# Side-chain edits to a minibinder against the C-phycocyanin linker protein

Target, the C-phycocyanin linker protein of Cyanophyceae: MVGLAEASRLGIRAFEESERVELRPNFTESDVQAVILTAYRQVMGNEHLMQRERLTSAESLLRQGEITVRDFVRALAVSELYRKKFFYGNSQVRFIELNYKHLLGRAPYDESEIAFHVDLYNEEGYEAEINSYLDSPEYLESFGENVVPYYRGFATQRGQWTVGFNRM

Starting binder, 65 residues: MARRRWANMTREERREFMIRPLRRVIERIEKGGGFENEEDRRAYLEFLRRMLEDYERALRRERRR

Here is the predicted structure of the unmutated complex.
């Protein structure tokens, strides 16, 4: 597969709709393997994980059709590996930026989005923060249940506007 | 303490789970604090209320299915 780690973090070129990585009904093992590897690359930034780093139980459930790709992505994002890579060593704002990129395929549009996720994390904690991306209407409109998240480049970039507010 | 796994939740249940925290954030901001001026607080509240409306609309559609 071209599009290795040399591509920017979310900077695999935007997929054509016909080239989206999706888990369809009656998928083969080859299909689910492509989904798993793509999800690791998108969410963890590296598809070449050590065996002990893999979420083998979640992978099994996906292979059996017991969970969706969105459920698999959730499992990745709430995992200790994701916390180690992106949460423990980063500012809260940087973590939010990474969550947008990994889970919604875009950067935050403005400070209100960042402020909301700061407030949400402070009120409800880590899992609520992760779930706010995956359970958002935007996620479902963009990826549904079974498309692996991807960089949404020009399709997600509207005219930027800045909401200026000051917090004490 | 909740022992429910996300894999066992329906889409409707997951949206409901998110609505509660969002309402709590709105309630806290309605009570004030953390803003230099009312215009900024009001703008943020309008953003939050629009977000809540989007979630509630999505939940109503799922329930009518």
């Amino acid at each position: 597969m071209v599009g290795l780690a040399e591509a920017s973090r979310l900077g695999i070129r935007a997929f054509e709709e016909s080239e989206r990585v999706e888990l369809r009904p009656n998928f083969t093992e080859s299909d689910v393997q492509a989904v798993i590897l793509t999800a690791y690359r998108q969410v963890m930034g590296n598809e070449h994980l050590m065996q002990r780093e893999r979420l083998t139980s979640a992978e099994s459930l996906l292979r059996q059709g017991e969970i969706t790709v969105r459920d698999f992505v959730r499992a990745l994002a709430v995992s200790e590996l994701y916390r180690k890579k992106f949460f423990y060593g980063n500012s809260q704002v940087r973590f939010i930026e990474l969550n947008y990129k990994h889970l919604l395929g875009r950067a935050p549009y403005d400070e209100s989005e960042i402020a909301f996720h700061v407030d949400l994390y402070n009120e409800e904690g880590y899992e609520a923060e992760i779930n706010s991306y995956l359970d958002s209407p935007e996620y479902l409109e963009s990826f549904g249940e079974n498309v692996v998240p991807y960089y949404r480049g020009f399709a997600t970039q509207r005219g930027q506007w800045t909401v200026g507010f000051n917090r004490m | 303490m909740a022992r429910r796994r996300w894999a066992n939740m329906t889409r409707e249940e997951r949206r409901e789970f998110m609505i509660r925290p969002l309402r709590r954030v709105i309630e806290r901001i309605e009570k004030g604090g953390g803003f230099e001026n009312e215009e900024d607080r009001r703008a943020y509240l309008e953003f939050l209320r629009r977000m809540l409306e989007d979630y509630e609309r999505a939940l109503r559609r799922e329930r009518r299915r």

The site is largely helical. Target Phe116 and Leu120 form a hydrophobic patch beside the acidic Asp119, Glu123 and Glu124, and the surface continues through Asn131, Ser132, Asp135 and Pro137, with Arg70 and Arg74 nearby. The binder meets it mainly through its second and third helices.

All structures and outcomes here are computed predictions, and none has been checked by experiment. Each mutant is made from, and compared with, the best design so far, called the incumbent.

## Arg11→Asp + Arg24→Gln + Phe35→Ala

This mutant ranks worse than the starting design. Binder Arg11 and Arg24, on helix 2, originally form salt bridges with target Glu145 and Glu124 respectively, while the loop residue Phe35 only grazes the target. The mutant cannot be placed reliably. Lost charge pairing may contribute, but the edits cannot be separated.

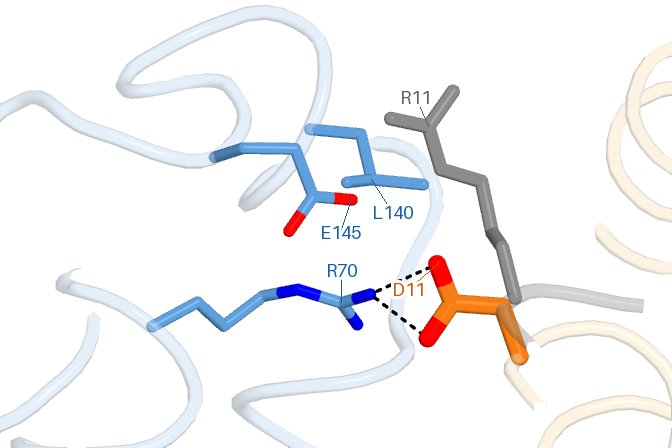
Binder Arg11→Asp near target Arg70, Leu140 and Glu145, with the old side chain gray, the new one orange and target residues blue. Dashes in these pictures mark polar contacts in a single prediction; some don't hold up in repeat predictions, and the text doesn't count them.

## Pro21→Glu + Glu36→Asp + Glu62→Gly

These edits together also rank worse. In the incumbent, binder Pro21 on helix 2 rests against target Leu120 and Glu124, binder Glu36 meets target Asn166 from a loop, and binder Glu62 brushes target Leu140. No dependable pose emerges, though a new carboxylate beside target Glu124 is a plausible liability.

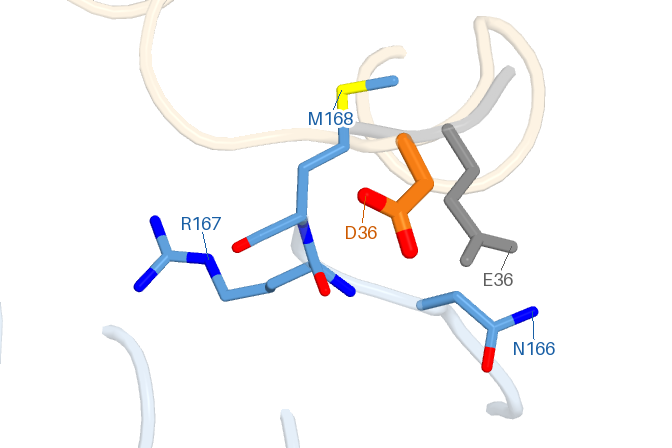
Binder Glu36→Asp, laid onto the earlier pose, with target Asn166, Arg167 and Met168.

## Arg14→Lys + Arg20→Tyr + Arg24→Phe

The combination ranks worse, leaving the starting design in place. On helix 2, binder Arg14 pairs with target Asp71 and binder Arg24 with target Glu124, whereas binder Arg20 has no steady partner. Disturbing those salt bridges could explain the result, but the mutant's position is uncertain and no single edit can be blamed.

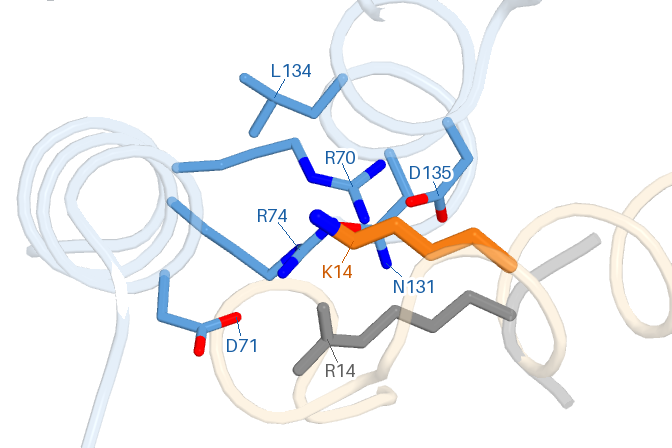
Binder Arg14→Lys, laid onto the earlier pose, with target Arg70, Asp71, Arg74 and Asp135.

## Tyr55→Phe

Phenylalanine at binder position 55 ranks about the same and is not kept. Removing the hydroxyl from this helix 3 residue costs a hydrogen bond to the backbone of target Ser132. Contact with target Asp135 also goes, but the ring still lies against Ser136 and Pro137. That hydrogen bond appears to contribute little.

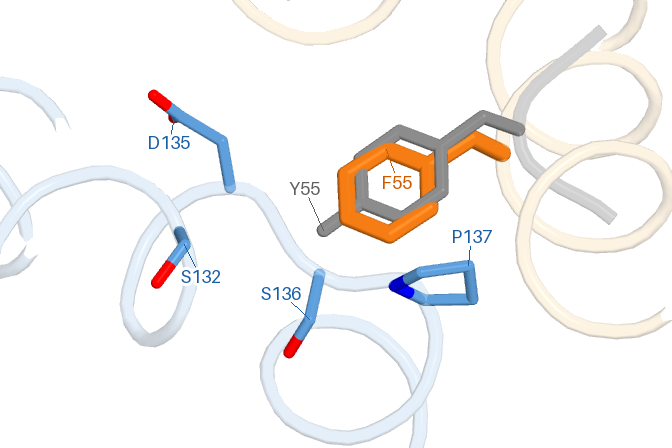
Binder Tyr55→Phe with target Ser132, Asp135, Ser136 and Pro137.

## Met51→Leu

The Leu51 mutant ranks better and becomes the incumbent. Old and new side chains both reach from helix 3 to target Phe116, so the contacts alone do not explain the gain. Leucine has fewer rotatable bonds and may give up less freedom when it settles against the ring.

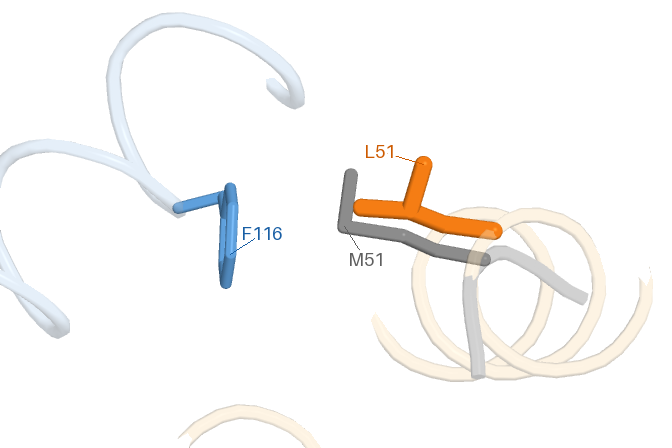
Binder Met51→Leu with target Phe116.

## Arg14→Lys

Made alone, Arg14→Lys ranks worse. The lysine still touches target Asp135 and stays near the positive Arg70 and Arg74, but loses the salt bridge to Asp71. Both it and binder Trp6 stop packing against target Arg74. Charge alone seems insufficient here, perhaps because lysine lacks arginine's reach and broad guanidinium group.

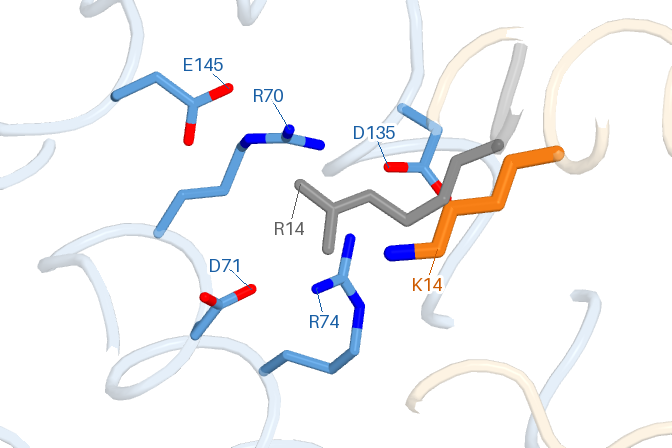
Binder Arg14→Lys with target Arg70, Asp71, Arg74 and Asp135.

## Met18→Gln

Glutamine at binder position 18 ranks far worse. The methionine, on helix 2, lies against target Asn131 and Ser132, and without it the binder finds no trustworthy placement. Glutamine is similar in size but polar, which suggests that this position needs a nonpolar surface despite its polar neighbours.

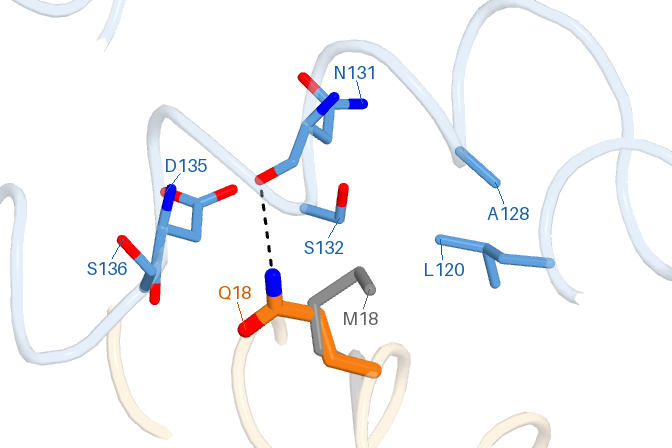
Binder Met18→Gln with target Leu120, Ala128, Asn131 and Ser132.

## Asp54→Ile

The Ile54 mutant ranks far worse. Binder Asp54, on helix 3, makes only glancing contact with target Pro137, yet replacing it leaves the complex poorly defined. So slight a contact does not account for so large a loss.

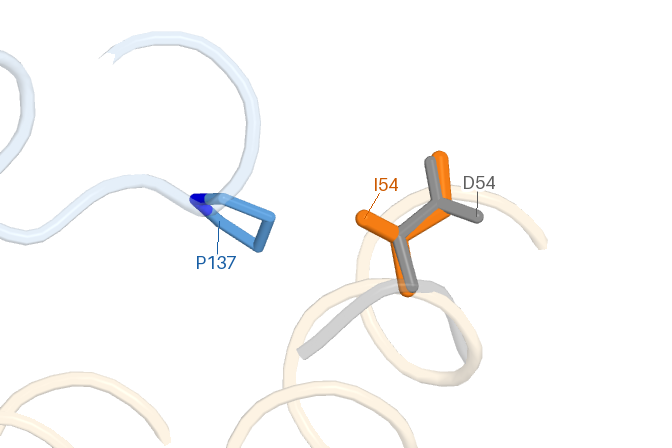
Binder Asp54→Ile with target Pro137.

## Pro21→Ile

With isoleucine at position 21, the binder ranks better, and the edit is carried forward. The incumbent's proline touches target Glu124, while isoleucine also reaches Leu120. Binder Trp6 shifts from target Arg74 to Glu127 and Ala128, binder Met18 gains target Phe116, and binder Arg14 loses its bridge to target Asp71. Added hydrophobic contact probably helps, as may restoring a backbone NH within the helix.

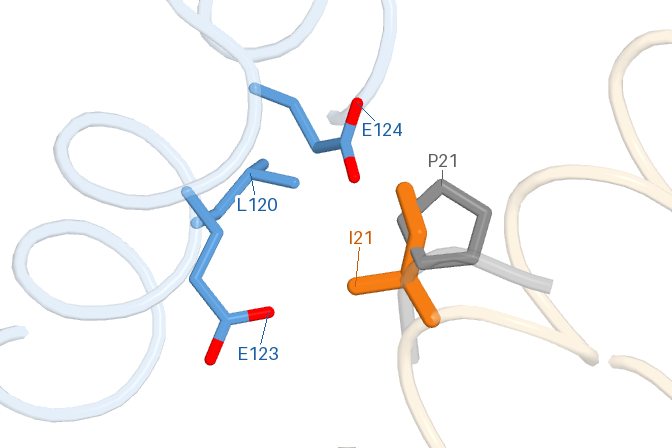
Binder Pro21→Ile with target Leu120, Glu123 and Glu124.

## Arg14→Asn

Asparagine at binder position 14 ranks far worse. The incumbent's arginine lies against target Asp135 and near Arg74, and the mutant has no reliable pose. Arginine thus seems to matter even without the bridge to target Asp71, possibly through a reach that neither lysine nor asparagine matches.

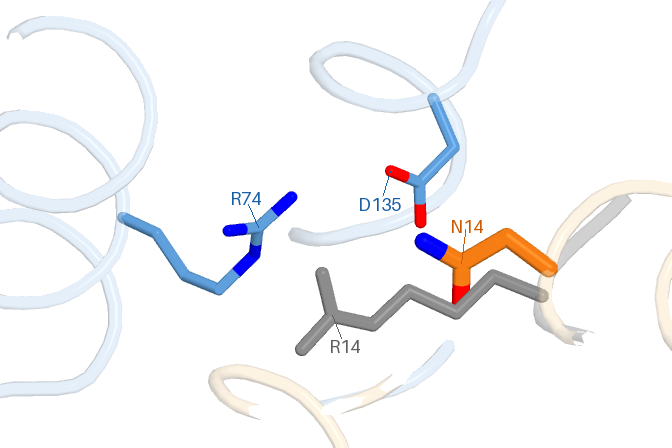
Binder Arg14→Asn, laid onto the earlier pose, with target Arg74 and Asp135.

## Ile21→Phe

The Phe21 mutant ranks better and replaces the incumbent. The ring keeps target Leu120 and Glu124 and extends to Phe116, Asp119 and Glu123. Among other shifts, binder Met18 gains target Leu120, while binder Leu48 draws away from target Phe116. The progression from proline through isoleucine to phenylalanine suggests that broader nonpolar coverage of this target helix is rewarded.

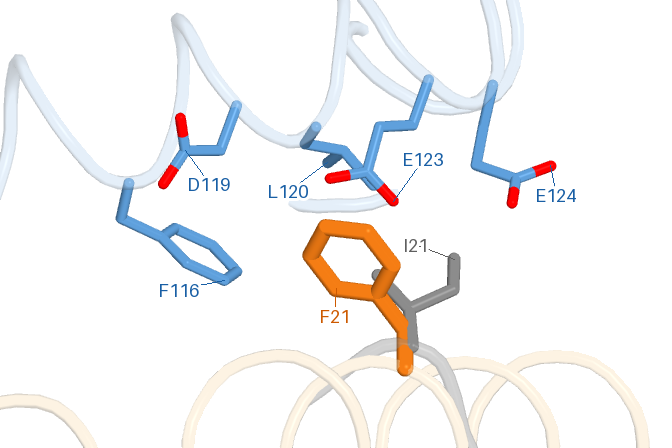
Binder Ile21→Phe with target Phe116, Asp119, Leu120, Glu123 and Glu124.

## Tyr44→Phe

Replacing binder Tyr44 with phenylalanine ranks far worse. The ring, on helix 3, still sits against target Ser112, Ala115 and Phe116, but the hydrogen bonds to Asp119 and the Phe116 backbone disappear. Because the packing survives, those bonds are the likely cause. The same edit is tolerated at binder position 55, so a hydroxyl's value depends on its setting.

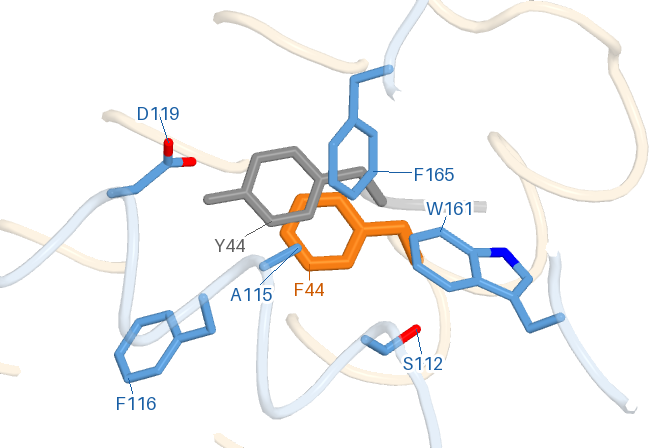
Binder Tyr44→Phe with target Ser112, Ala115, Phe116 and Asp119.

## Asp54→Phe

Phenylalanine at binder position 54 ranks worse. In this incumbent the aspartate rests against target Pro137, which the larger ring only skims. Both hydrophobic replacements fare poorly, hinting that a small or charged side chain suits this position.

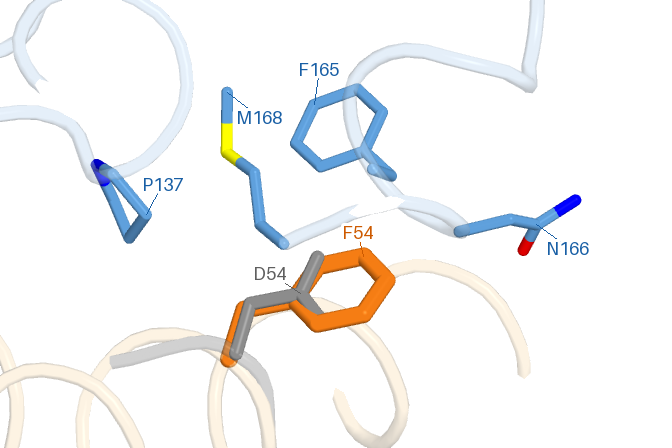
Binder Asp54→Phe with target Pro137, Phe165, Asn166 and Met168.

## Phe47→Tyr

The Tyr47 mutant ranks level with the incumbent, which stays. Either ring reaches from helix 3 to target Ser112, Glu113 and Phe116, and the added hydroxyl finds no hydrogen bond across the interface. Elsewhere, binder Arg61 loses its salt bridge to target Glu141 without evident cost.

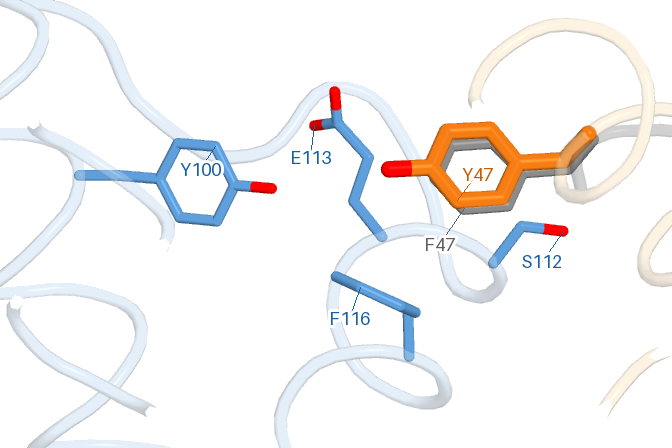
Binder Phe47→Tyr with target Tyr100, Ser112, Glu113 and Phe116.

## Phe17→Lys + Phe47→Leu + Leu48→Asp

Together these edits rank far worse. Beforehand, binder Phe17 on helix 2 meets target Glu124, binder Phe47 covers target Ser112, Glu113 and Phe116, and binder Leu48 just reaches target Phe116. The mutant cannot be positioned with confidence. Losing aromatic surface and putting a charge beside the hydrophobic patch could each contribute.

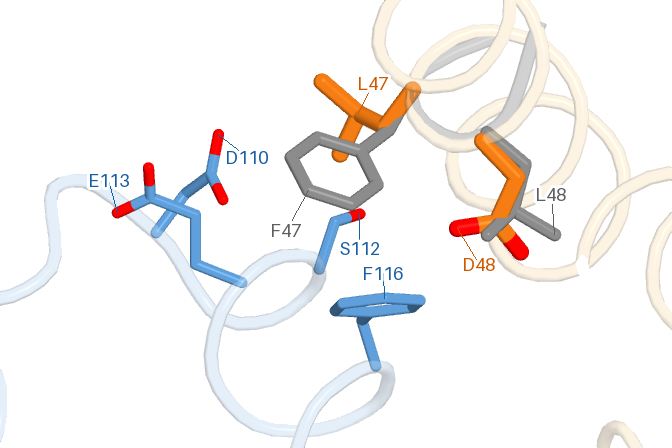
Binder Phe47→Leu + Leu48→Asp, laid onto the earlier pose, with target Asp110, Ser112, Glu113 and Phe116.

## Leu22→Tyr

Tyrosine at binder position 22 ranks far worse. The leucine contacts target Phe116 from helix 2, and the mutant has no well-defined placement. Several binder side chains already surround that target ring, so there may be no room for a longer one with a polar tip.

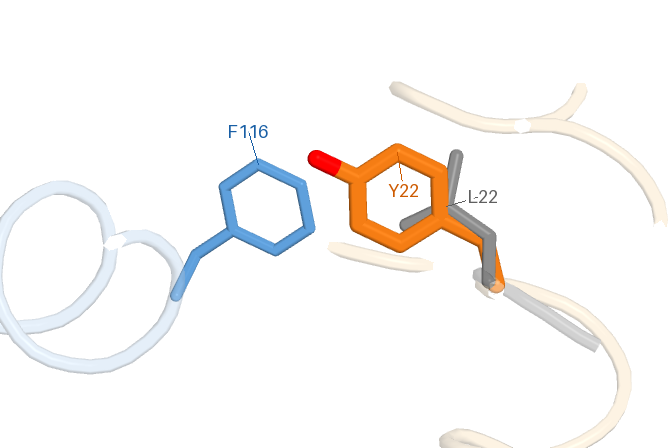
Binder Leu22→Tyr, laid onto the earlier pose, with target Phe116.

## Arg61→Ala

Trimming binder Arg61 to alanine leaves the ranking essentially unchanged, and the edit is dropped. The salt bridge from helix 3 to target Glu141 is lost and nothing replaces it. This pair is probably exposed to water, which would weaken its contribution.

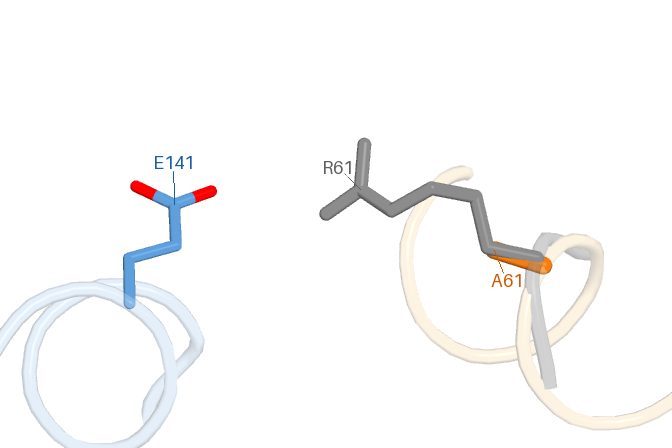
Binder Arg61→Ala with target Glu141.

## Arg11→Met

The Met11 mutant ranks better and is kept. The arginine pairs with target Glu145 but also sits near the like charge of target Arg70, whereas methionine leans on target Asp135. Relief of repulsion and new packing may outweigh the lost bridge. The gain comes even though binder Met18 and Tyr55 lose their contacts with target Ser132.

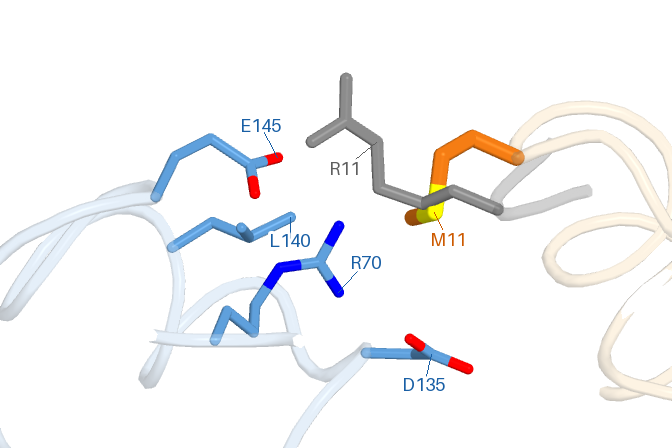
Binder Arg11→Met with target Arg70, Asp135, Leu140 and Glu145.

## Trp6→Tyr + Arg15→Phe + Met18→Phe

This combination ranks better and becomes the incumbent. On helix 1, binder Tyr6 keeps tryptophan's contact with target Asn131, gives up Ala128 and hydrogen bonds to Asp135. Binder Phe15 trades arginine's hydrogen bond to the target Asp135 backbone for hydrophobic contact with Leu140. Binder Phe18 retains target Leu120 and exchanges Phe116 for Asn131 and Ser132. The rings may fit this surface more closely, but the credit belongs to the set.

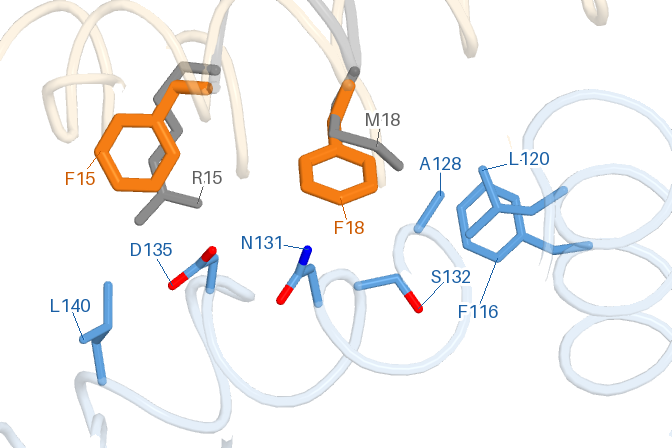
Binder Met18→Phe + Arg15→Phe with target Phe116, Leu120, Asn131, Ser132, Asp135 and Leu140.

## Trp6→Tyr + Arg11→Met + Arg15→Phe + Met18→Phe + Pro21→Phe + Met51→Leu

The best design carries these six edits. It ranks far better than the starting binder, and its interface is predicted with confidence.

Final binder: MARRRYANMTMEERFEFFIRFLRRVIERIEKGGGFENEEDRRAYLEFLRRLLEDYERALRRERRR

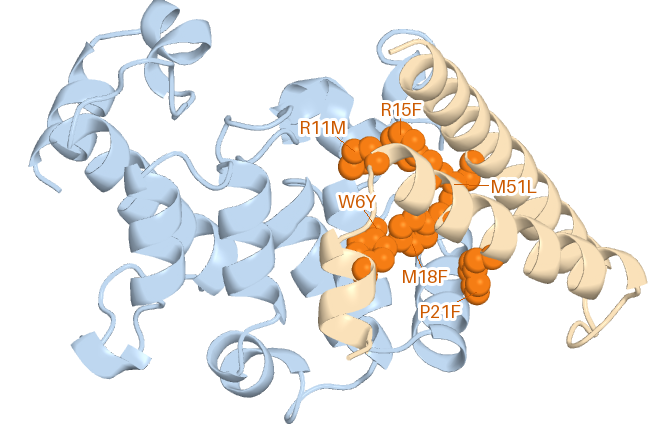
The whole final complex, with the target pale blue, the binder pale orange and side chains that differ from the start as orange spheres.

## What the predictions favor

The predictions favor a binder that covers target Phe116 and Leu120 with closely fitted nonpolar side chains. That means phenylalanine at binder position 21, leucine at 22 and 51, an aromatic ring at 47 and a hydrophobic residue at 18. Near target Asp135 and Leu140, they favor methionine over arginine at binder position 11, along with binder Tyr6, Phe15 and Phe18, which are supported only as a group.

Two polar binder residues appear especially important: Tyr44, whose hydroxyl bonds to target Asp119 and the nearby backbone, and Arg14, which pairs with target Asp135 in the final model. Even conservative replacements rank worse at both. By contrast, the binder's Tyr55 hydroxyl and Arg61 salt bridge seem dispensable, so a modelled contact does not by itself show that a residue matters.

On the binder, the predictions argue against glutamine at position 18, tyrosine at 22, shorter side chains at 14, hydrophobic replacements for Asp54 and loss of the Tyr44 hydroxyl. New acidic residues at 21 or 48 also look unfavorable, although that evidence comes only from combined edits.